User: The target is an AAA-ATPase-like domain-containing protein from Lachnospiraceae.

Target sequence: MLRSSAQSGKGYSDILILIRSVSMGIVVELKYSESRNLEAACLQALAQIEEKNYADQLIEEDMTTILKYGIACRRNTCMVKMAERTKQ

Starting nanobody, numbered sequentially: DVQLVESGGGLVQPGGSLRLSCAASESLSIVDLIAWYRQGPGEQRELVAVISYRGKAAYADSVKGRFTISRDNAKNMVYLLMSNLRPEDTAVYYCNRLTGGPWGQGTQVTVSS

In silico complex, binder last:
């Protein structure tokens, strides 16, 4: 199941994916960055996932394994970072 | 698309163990979640385990505690270690990207006394 919450004027798009058969939830935070430092932008996107408490929402939906991806795009280039581990 | 080839199936007694292998034809990316599926006789294909690029795994309740999915990114390999096998685990096992892709021929696992 896919849920999306995009806010176009703010430079972020968030996507929640629930794979109920294995109780896995995935959070993707997409940031359009004006900075050339895409790695920093990915880390900012990951930090936004923590600030928005998406993990708590997934836990309330009985997800036991949570993956977090921060994606930063600038012009024609995107970078993806995963969170190191699931701690929630 | 990346080709994924399954191997390691066979005939095993209840309580036995098998390790399945899934070989990728190319390097997998950080966004490639690899899953094992199985399809028993007359059944629909079901997801049994999934693993992220960095090794975070999730399992269906029916196999939790008995199956372990793992991966070796340097070798482009994903594995499924099946322990304490039961007759209801009998199925053709497939690996694929969670987002989809070509299905391989699968590998038959038969658990029979």
């Amino acid at each position: 199941m896919l849920r999306s919450s995009a806010q176009s004027g703010k430079g972020y798009s968030d996507i929640l994916i629930l794979i109920r058969s294995v109780s896995m939830g995935i959070v993707v935070e997409l940031k359009y960055s004006e900075s050339r430092n895409l790695e920093a932008a990915c880390l900012q996107a990951l930090a936004q996932i923590e600030e928005k408490n998406y993990a708590d929402q997934l836990i309330e939906e009985d997800m036991t394994t949570i993956l977090k991806y921060g994606i930063a795009c600038r012009r024609n280039t995107c970078m993806v970072k995963m969170a190191e581990r699931t701690k929630q | 698309d990346v080709q994924l080839v399954e191997s390691g199936g066979g005939l095993v007694q209840p309580g036995g163990s098998l390790r399945l292998s899934c070989a990728a034809s190319e390097s997998l990316s950080i966004v490639d979640l690899i899953a094992w599926y199985r399809q028993g006789p007359g059944e629909q294909r079901e997801l049994v385990a999934v693993i992220s690029y960095r090794g975070k795994a999730a399992y269906a309740d029916s196999v939790k505690g008995r199956f372990t999915i793992s991966r070796d990114n340097a070798k482009n390999m994903v594995y499924l270690l099946m322990s304490n096998l039961r007759p209801e685990d009998t199925a053709v096992y497939y690996c694929n990207r969670l987002t989809g892709g070509p299905w391989g021929q699968g590998t038959q696992v038969t658990v029979s006394s």

Model: All structures and binding effects here come from a model's predictions, not from experiments.

User: The first round is K56I, in the nanobody's CDR2. Lys56 lies against the target's Thr65, Leu67 and Thr86. What happens?

Model: Predicted affinity is about the same, so the parent sequence stays. Ile56 keeps Leu67 and meets the target's Glu84 in place of the threonines, apparently an even trade.

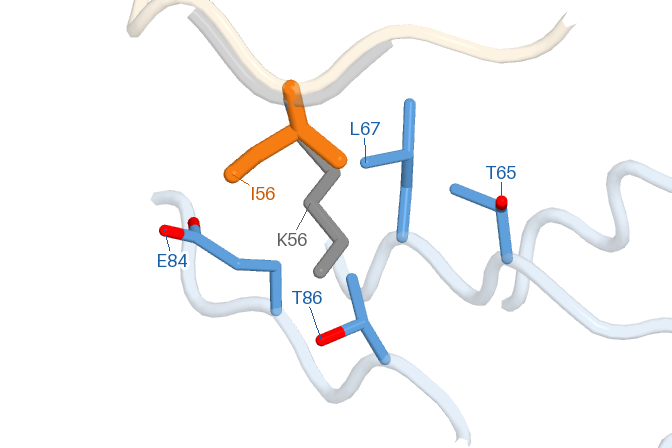
K56I near Thr65, Leu67, Glu84 and Thr86, with the old side chain gray, the new one orange and target residues blue. These views use one predicted model apiece and draw its polar contacts as dashes; the discussion ignores those that don't recur across predictions.

User: What about S52Y? Ser52, also in CDR2, touches the target's Leu67.

Model: The predicted loss is large, and the edit is dropped. The model cannot place this variant reliably, perhaps because a bulky ring has no room where serine sat.

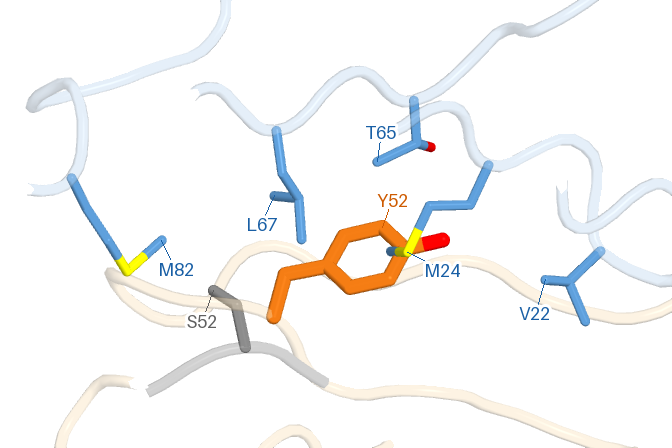
S52Y overlaid on the parent's pose, near Met24, Leu67 and Met82.

User: Next door, Tyr53 only grazes the target's Met82. How does Y53S do?

Model: Predicted binding hardly moves, and tyrosine stays. Ser53 grazes Met82 too, while the nanobody's Ala57 gains a backbone hydrogen bond to the target's Thr65. The ring seems to contribute little.

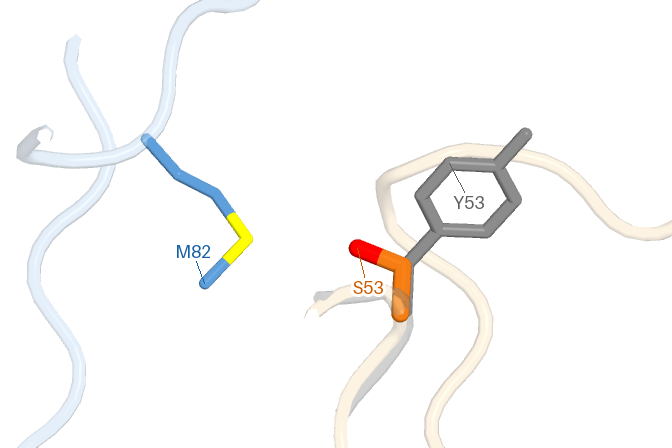
Y53S beside Met82.

User: And Y53F, which keeps that ring near Met82 but removes its hydroxyl?

Model: It is predicted to bind about as well, and is not adopted. Phe53 has no lasting contact, though the backbone of the nanobody's Ile30 now hydrogen-bonds to the target's Tyr69. Position 53 looks peripheral.

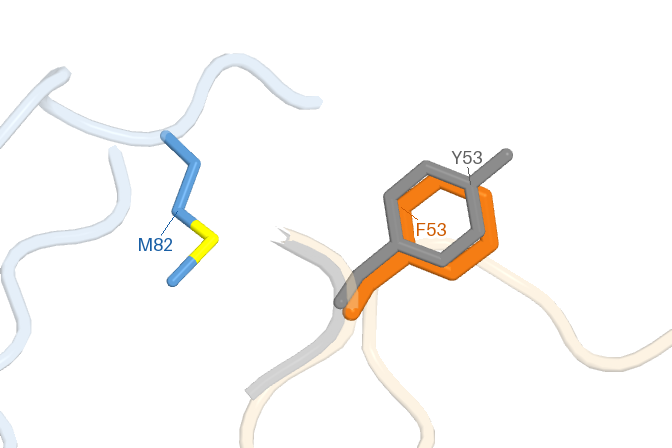
Y53F beside Met82.

User: In CDR1, Leu33 rests against the target's Leu67. What does L33I do?

Model: It leaves predicted affinity essentially unchanged, so leucine remains. Ile33 still meets Leu67, as suits a hydrophobic side chain of the same size. Elsewhere, the nanobody's Lys56 comes near the like-charged Arg85 of the target.

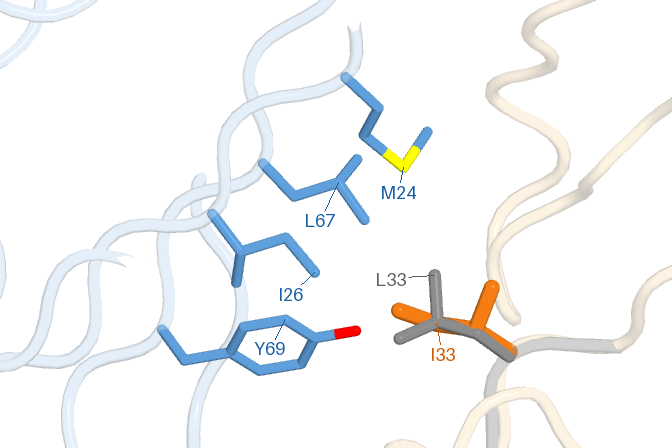
L33I among Met24, Ile26, Leu67 and Tyr69.

User: Leu98 in CDR3 contacts the target's Ile19. How does L98E fare?

Model: It is predicted to bind far more weakly and is discarded. No dependable arrangement emerges. Glutamate probably pays to shed water beside a hydrophobic side chain that cannot pair with its charge.

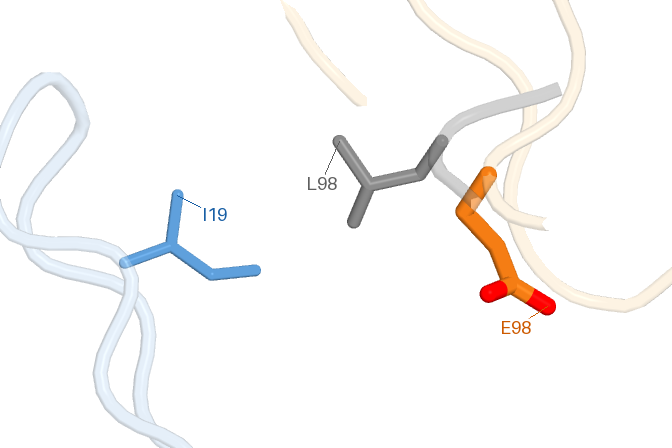
L98E overlaid on the parent's pose, beside Ile19.

User: Ala57 in CDR2 just brushes the target's Thr65. What comes of A57I?

Model: Predicted affinity decreases sharply, so alanine stays. The model finds no convincing complex, which so marginal a contact does not explain. A branched side chain might disturb the loop's own shape.

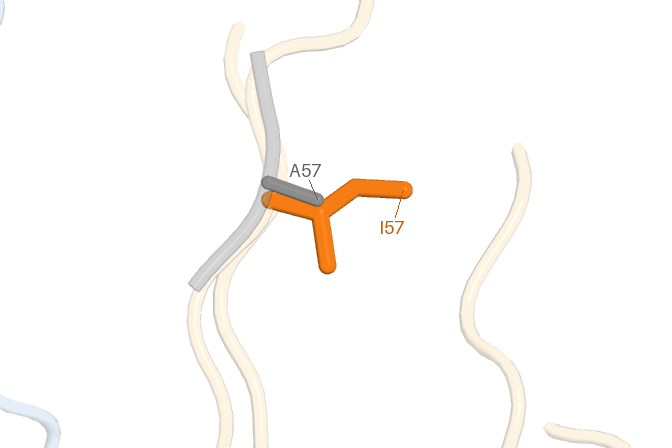
A57I, with no target residue close enough to draw.

User: Back to Leu33 and its contact with the target's Leu67. What about L33Y?

Model: That brings a large predicted loss and is not kept. The variant's position on the target is uncertain. Tyrosine may be too bulky for a spot that accepts leucine or isoleucine.

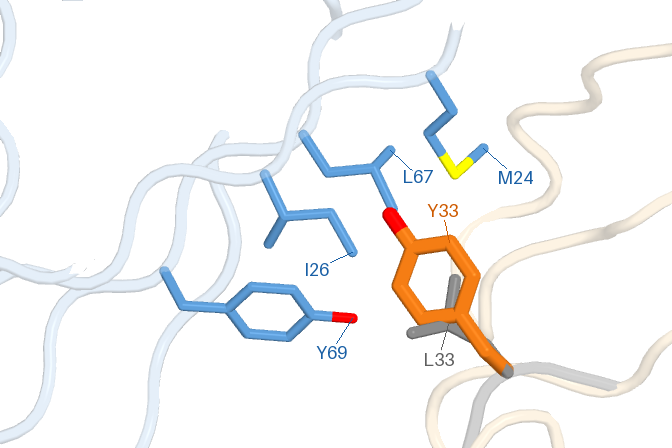
L33Y overlaid on the parent's pose, near Met24, Ile26, Leu67 and Tyr69.

User: Arg54 in CDR2 lies along the target's Met82 and Glu84. What does R54N give?

Model: It is predicted to bind more tightly and becomes the parent sequence. Asn54 keeps Met82, leaves Glu84 and hydrogen-bonds to the backbone of the target's Ala83. The nanobody's Lys56 trades its Thr65 contact for a hydrogen bond to the target's Ile66 backbone, and the Ala57 backbone bonds to Thr65. A short amide may let this loop settle closer than arginine does.

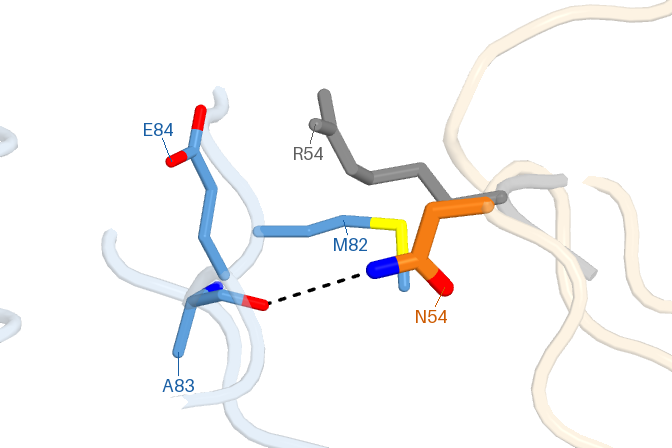
R54N near Met82, Ala83 and Glu84.

User: Tyr59, at the end of CDR2, skims the target's Ser21 and Val22. And Y59S?

Model: There is no clear change in predicted binding, so the parent sequence stands. Ser59 skims the same residues, suggesting that the ring adds little here.

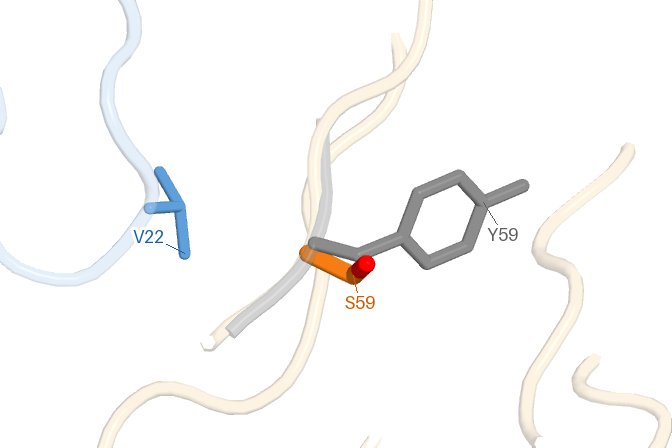
Y59S beside Val22.

User: With Asn54 in place, how does L33Y do? Leu33 still touches the target's Leu67.

Model: It is again predicted to bind much worse and is set aside. The complex remains poorly defined, so the CDR2 edit apparently makes no extra room for tyrosine.

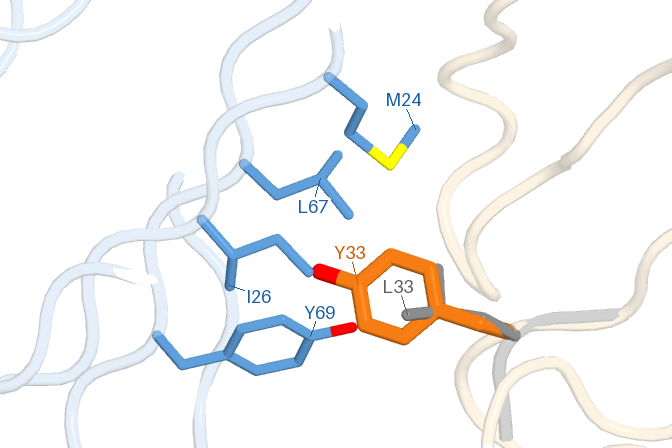
L33Y overlaid on the Asn54 parent's pose, near Met24, Ile26, Leu67 and Tyr69.

User: The nanobody's Ala58 nestles among the target's Val22, Met24 and Thr65. What happens with A58T?

Model: The edit is predicted to weaken binding greatly, and alanine is retained. The model settles on no trustworthy placement. A space that fits a methyl group is probably too tight for branched, partly polar threonine.

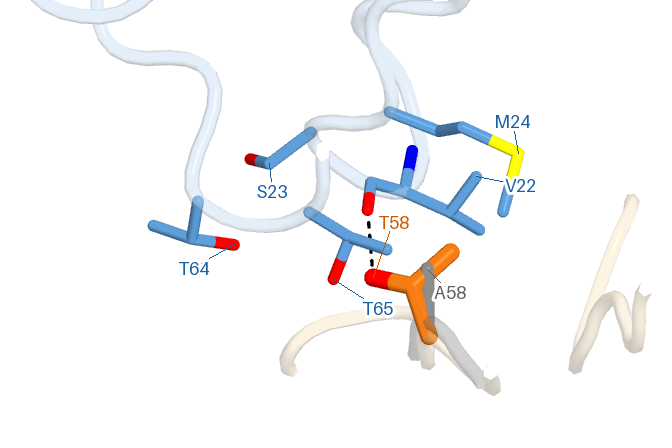
A58T near Val22, Met24 and Thr65.

User: Ile30 in CDR1 covers the target's Val80, Lys81 and Met82. What about I30K?

Model: Predicted affinity decreases, and the edit is left out. Lys30 makes no steady contact, and its neighbor Val31 loses Val80. A new hydrogen bond from the nanobody's Asp32 to the target's Tyr69 does not appear to repay the lost hydrophobic packing.

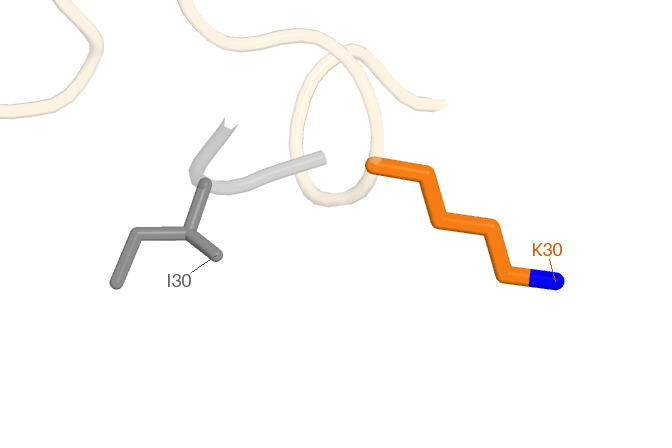
I30K with the old binder overlaid on the new pose, and no target residue close enough to draw.

User: L33N puts an amide where Leu33 meets the target's Leu67. What follows?

Model: A steep predicted loss follows, so leucine stays. No reliable binding geometry appears. Asparagine is close to leucine in size but polar, which suggests that this site needs hydrophobic character as well as fit.

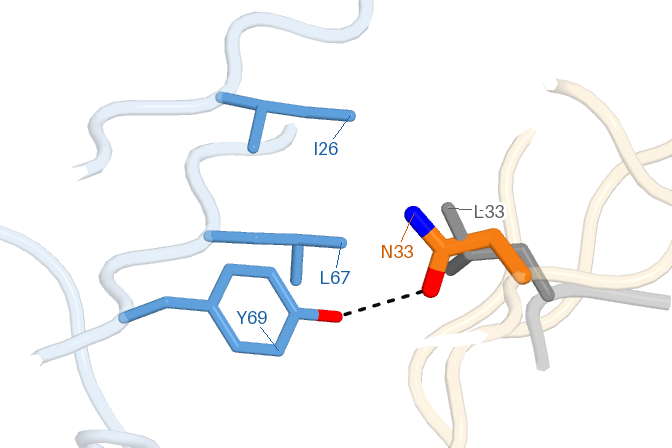
L33N near Ile26, Leu67 and Tyr69.

User: How about I30A, shortening the side chain that covers the target's Val80, Lys81 and Met82?

Model: This variant is predicted to bind worse and is passed over. Ala30 only brushes the target's Tyr69 and Met82. Taken with lysine, it implies that the position needs enough hydrophobic bulk to cover the patch.

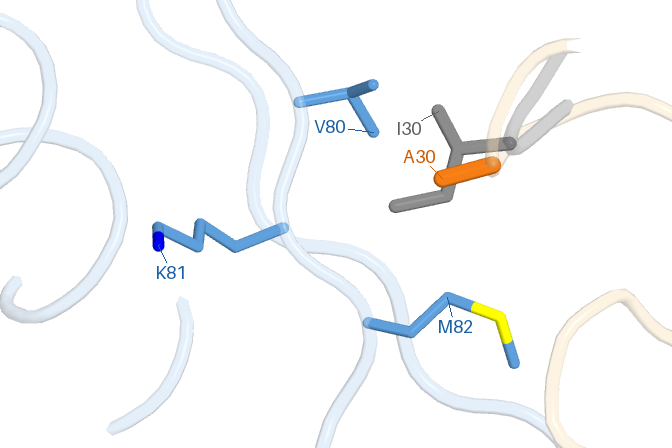
I30A near Val80, Lys81 and Met82.

User: Ser52 still sits against the target's Leu67. What does S52D do?

Model: It is predicted to weaken binding, so serine remains. Asp52 touches Leu67 and the target's Met82, placing a charge against hydrophobic side chains. The nanobody's Asn54 also loses its hydrogen bond to Ala83. Like tyrosine, aspartate may crowd a site suited to something small and neutral.

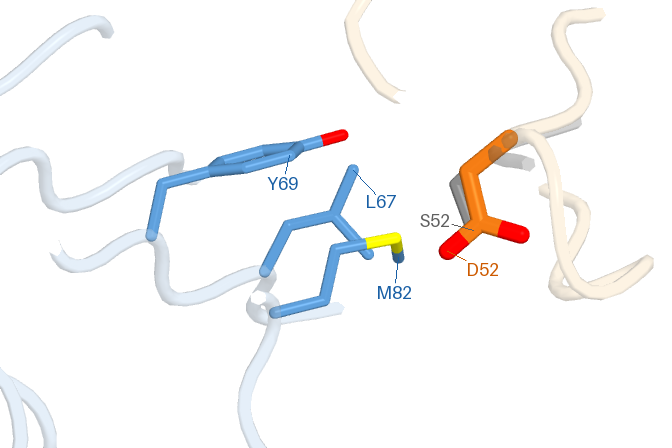
S52D near Leu67, Tyr69 and Met82.

User: Lys56 now touches the target's Leu67 and hydrogen-bonds to the Ile66 backbone. What does K56I do in this parent sequence?

Model: This time predicted affinity increases, and the variant becomes the parent sequence. Ile56 lies against Leu67 and the target's Arg85, while the hydrogen bonds from positions 56 and 57 disappear. Hydrophobic packing without a positive charge near Arg85 may outweigh them. The same edit made no clear difference alongside Arg54, so its benefit seems to depend on Asn54.

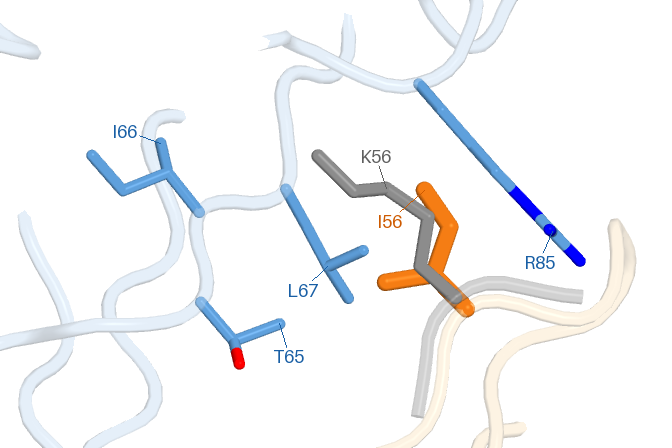
K56I near Thr65, Ile66, Leu67 and Arg85.

User: What about L33F, a ring without a hydroxyl where Leu33 meets the target's Leu67?

Model: It is predicted to bind far more weakly and is rejected. Phe33 reaches the target's Met24, Ile26, Leu67 and Tyr69, but the nanobody's Ile30 loses Met82, Ser52 loses Leu67 and Ala58 loses Thr65. The ring probably props the surfaces apart, so its extra contacts come at its neighbors' expense.

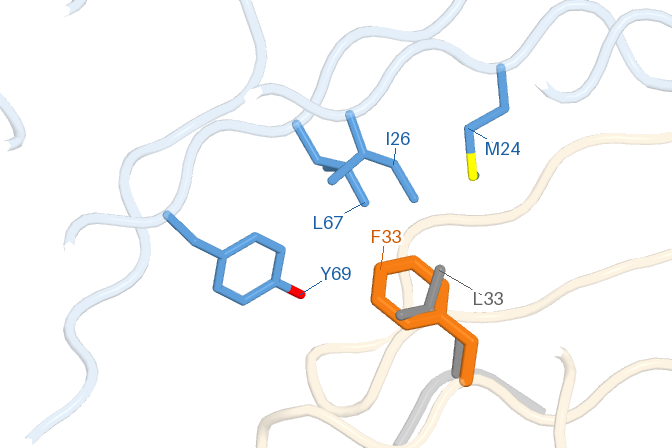
L33F among Met24, Ile26, Leu67 and Tyr69.

User: Ile56 contacts the target's Leu67 and Arg85. How does I56L compare?

Model: The result is a predicted loss, and isoleucine stays. Leu56 keeps Leu67 but swaps Arg85 for the target's Thr65 and Glu84. The two side chains are isomers, so branching probably matters, though the contacts alone do not explain the decline.

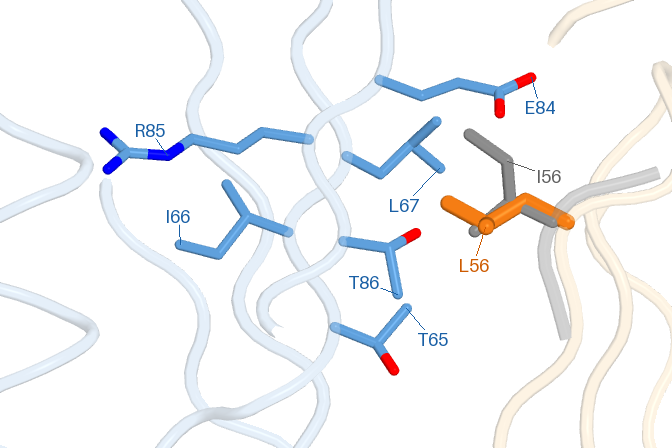
I56L near Thr65, Leu67, Glu84 and Arg85.

User: Which design comes out best overall?

Model: The one carrying R54N and K56I, which is predicted to bind much more tightly than the starting nanobody. Its modelled interface is moderately confident. Asn54 still touches the target's Met82, but its hydrogen bond to Ala83 is absent from the final model.

Final sequence: DVQLVESGGGLVQPGGSLRLSCAASESLSIVDLIAWYRQGPGEQRELVAVISYNGIAAYADSVKGRFTISRDNAKNMVYLLMSNLRPEDTAVYYCNRLTGGPWGQGTQVTVSS

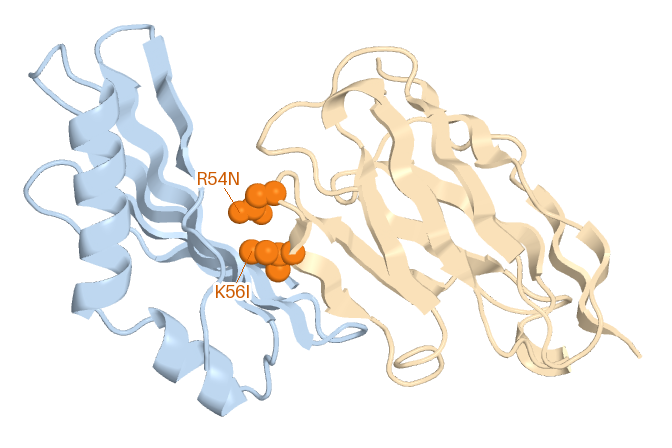
The final complex, with the target pale blue, the binder pale orange and the side chains changed by R54N and K56I as orange spheres.

User: What does this target want from a binder?

Model: The predictions favor a close fit to its hydrophobic strands, centered on Leu67. Around that residue, the nanobody does best with leucine or isoleucine at 33, a small serine at 52 and isoleucine at 56, paired with asparagine at 54. Its Ile30 supplies hydrophobic bulk over the target's Val80 and Met82, Leu98 covers Ile19, and little Ala58 fits among Val22, Met24 and Thr65. The nanobody's Val31, Leu47 and Val50 add hydrophobic contacts but are never varied, while positions 53 and 59 tolerate the substitutions tried.

The predictions disfavor rings at 33 and 52, larger branched side chains at 57 and 58, a polar amide at 33, and the charges tried at 30, 52 and 98. Even conservative swaps can cost, as alanine at 30 and leucine at 56 suggest.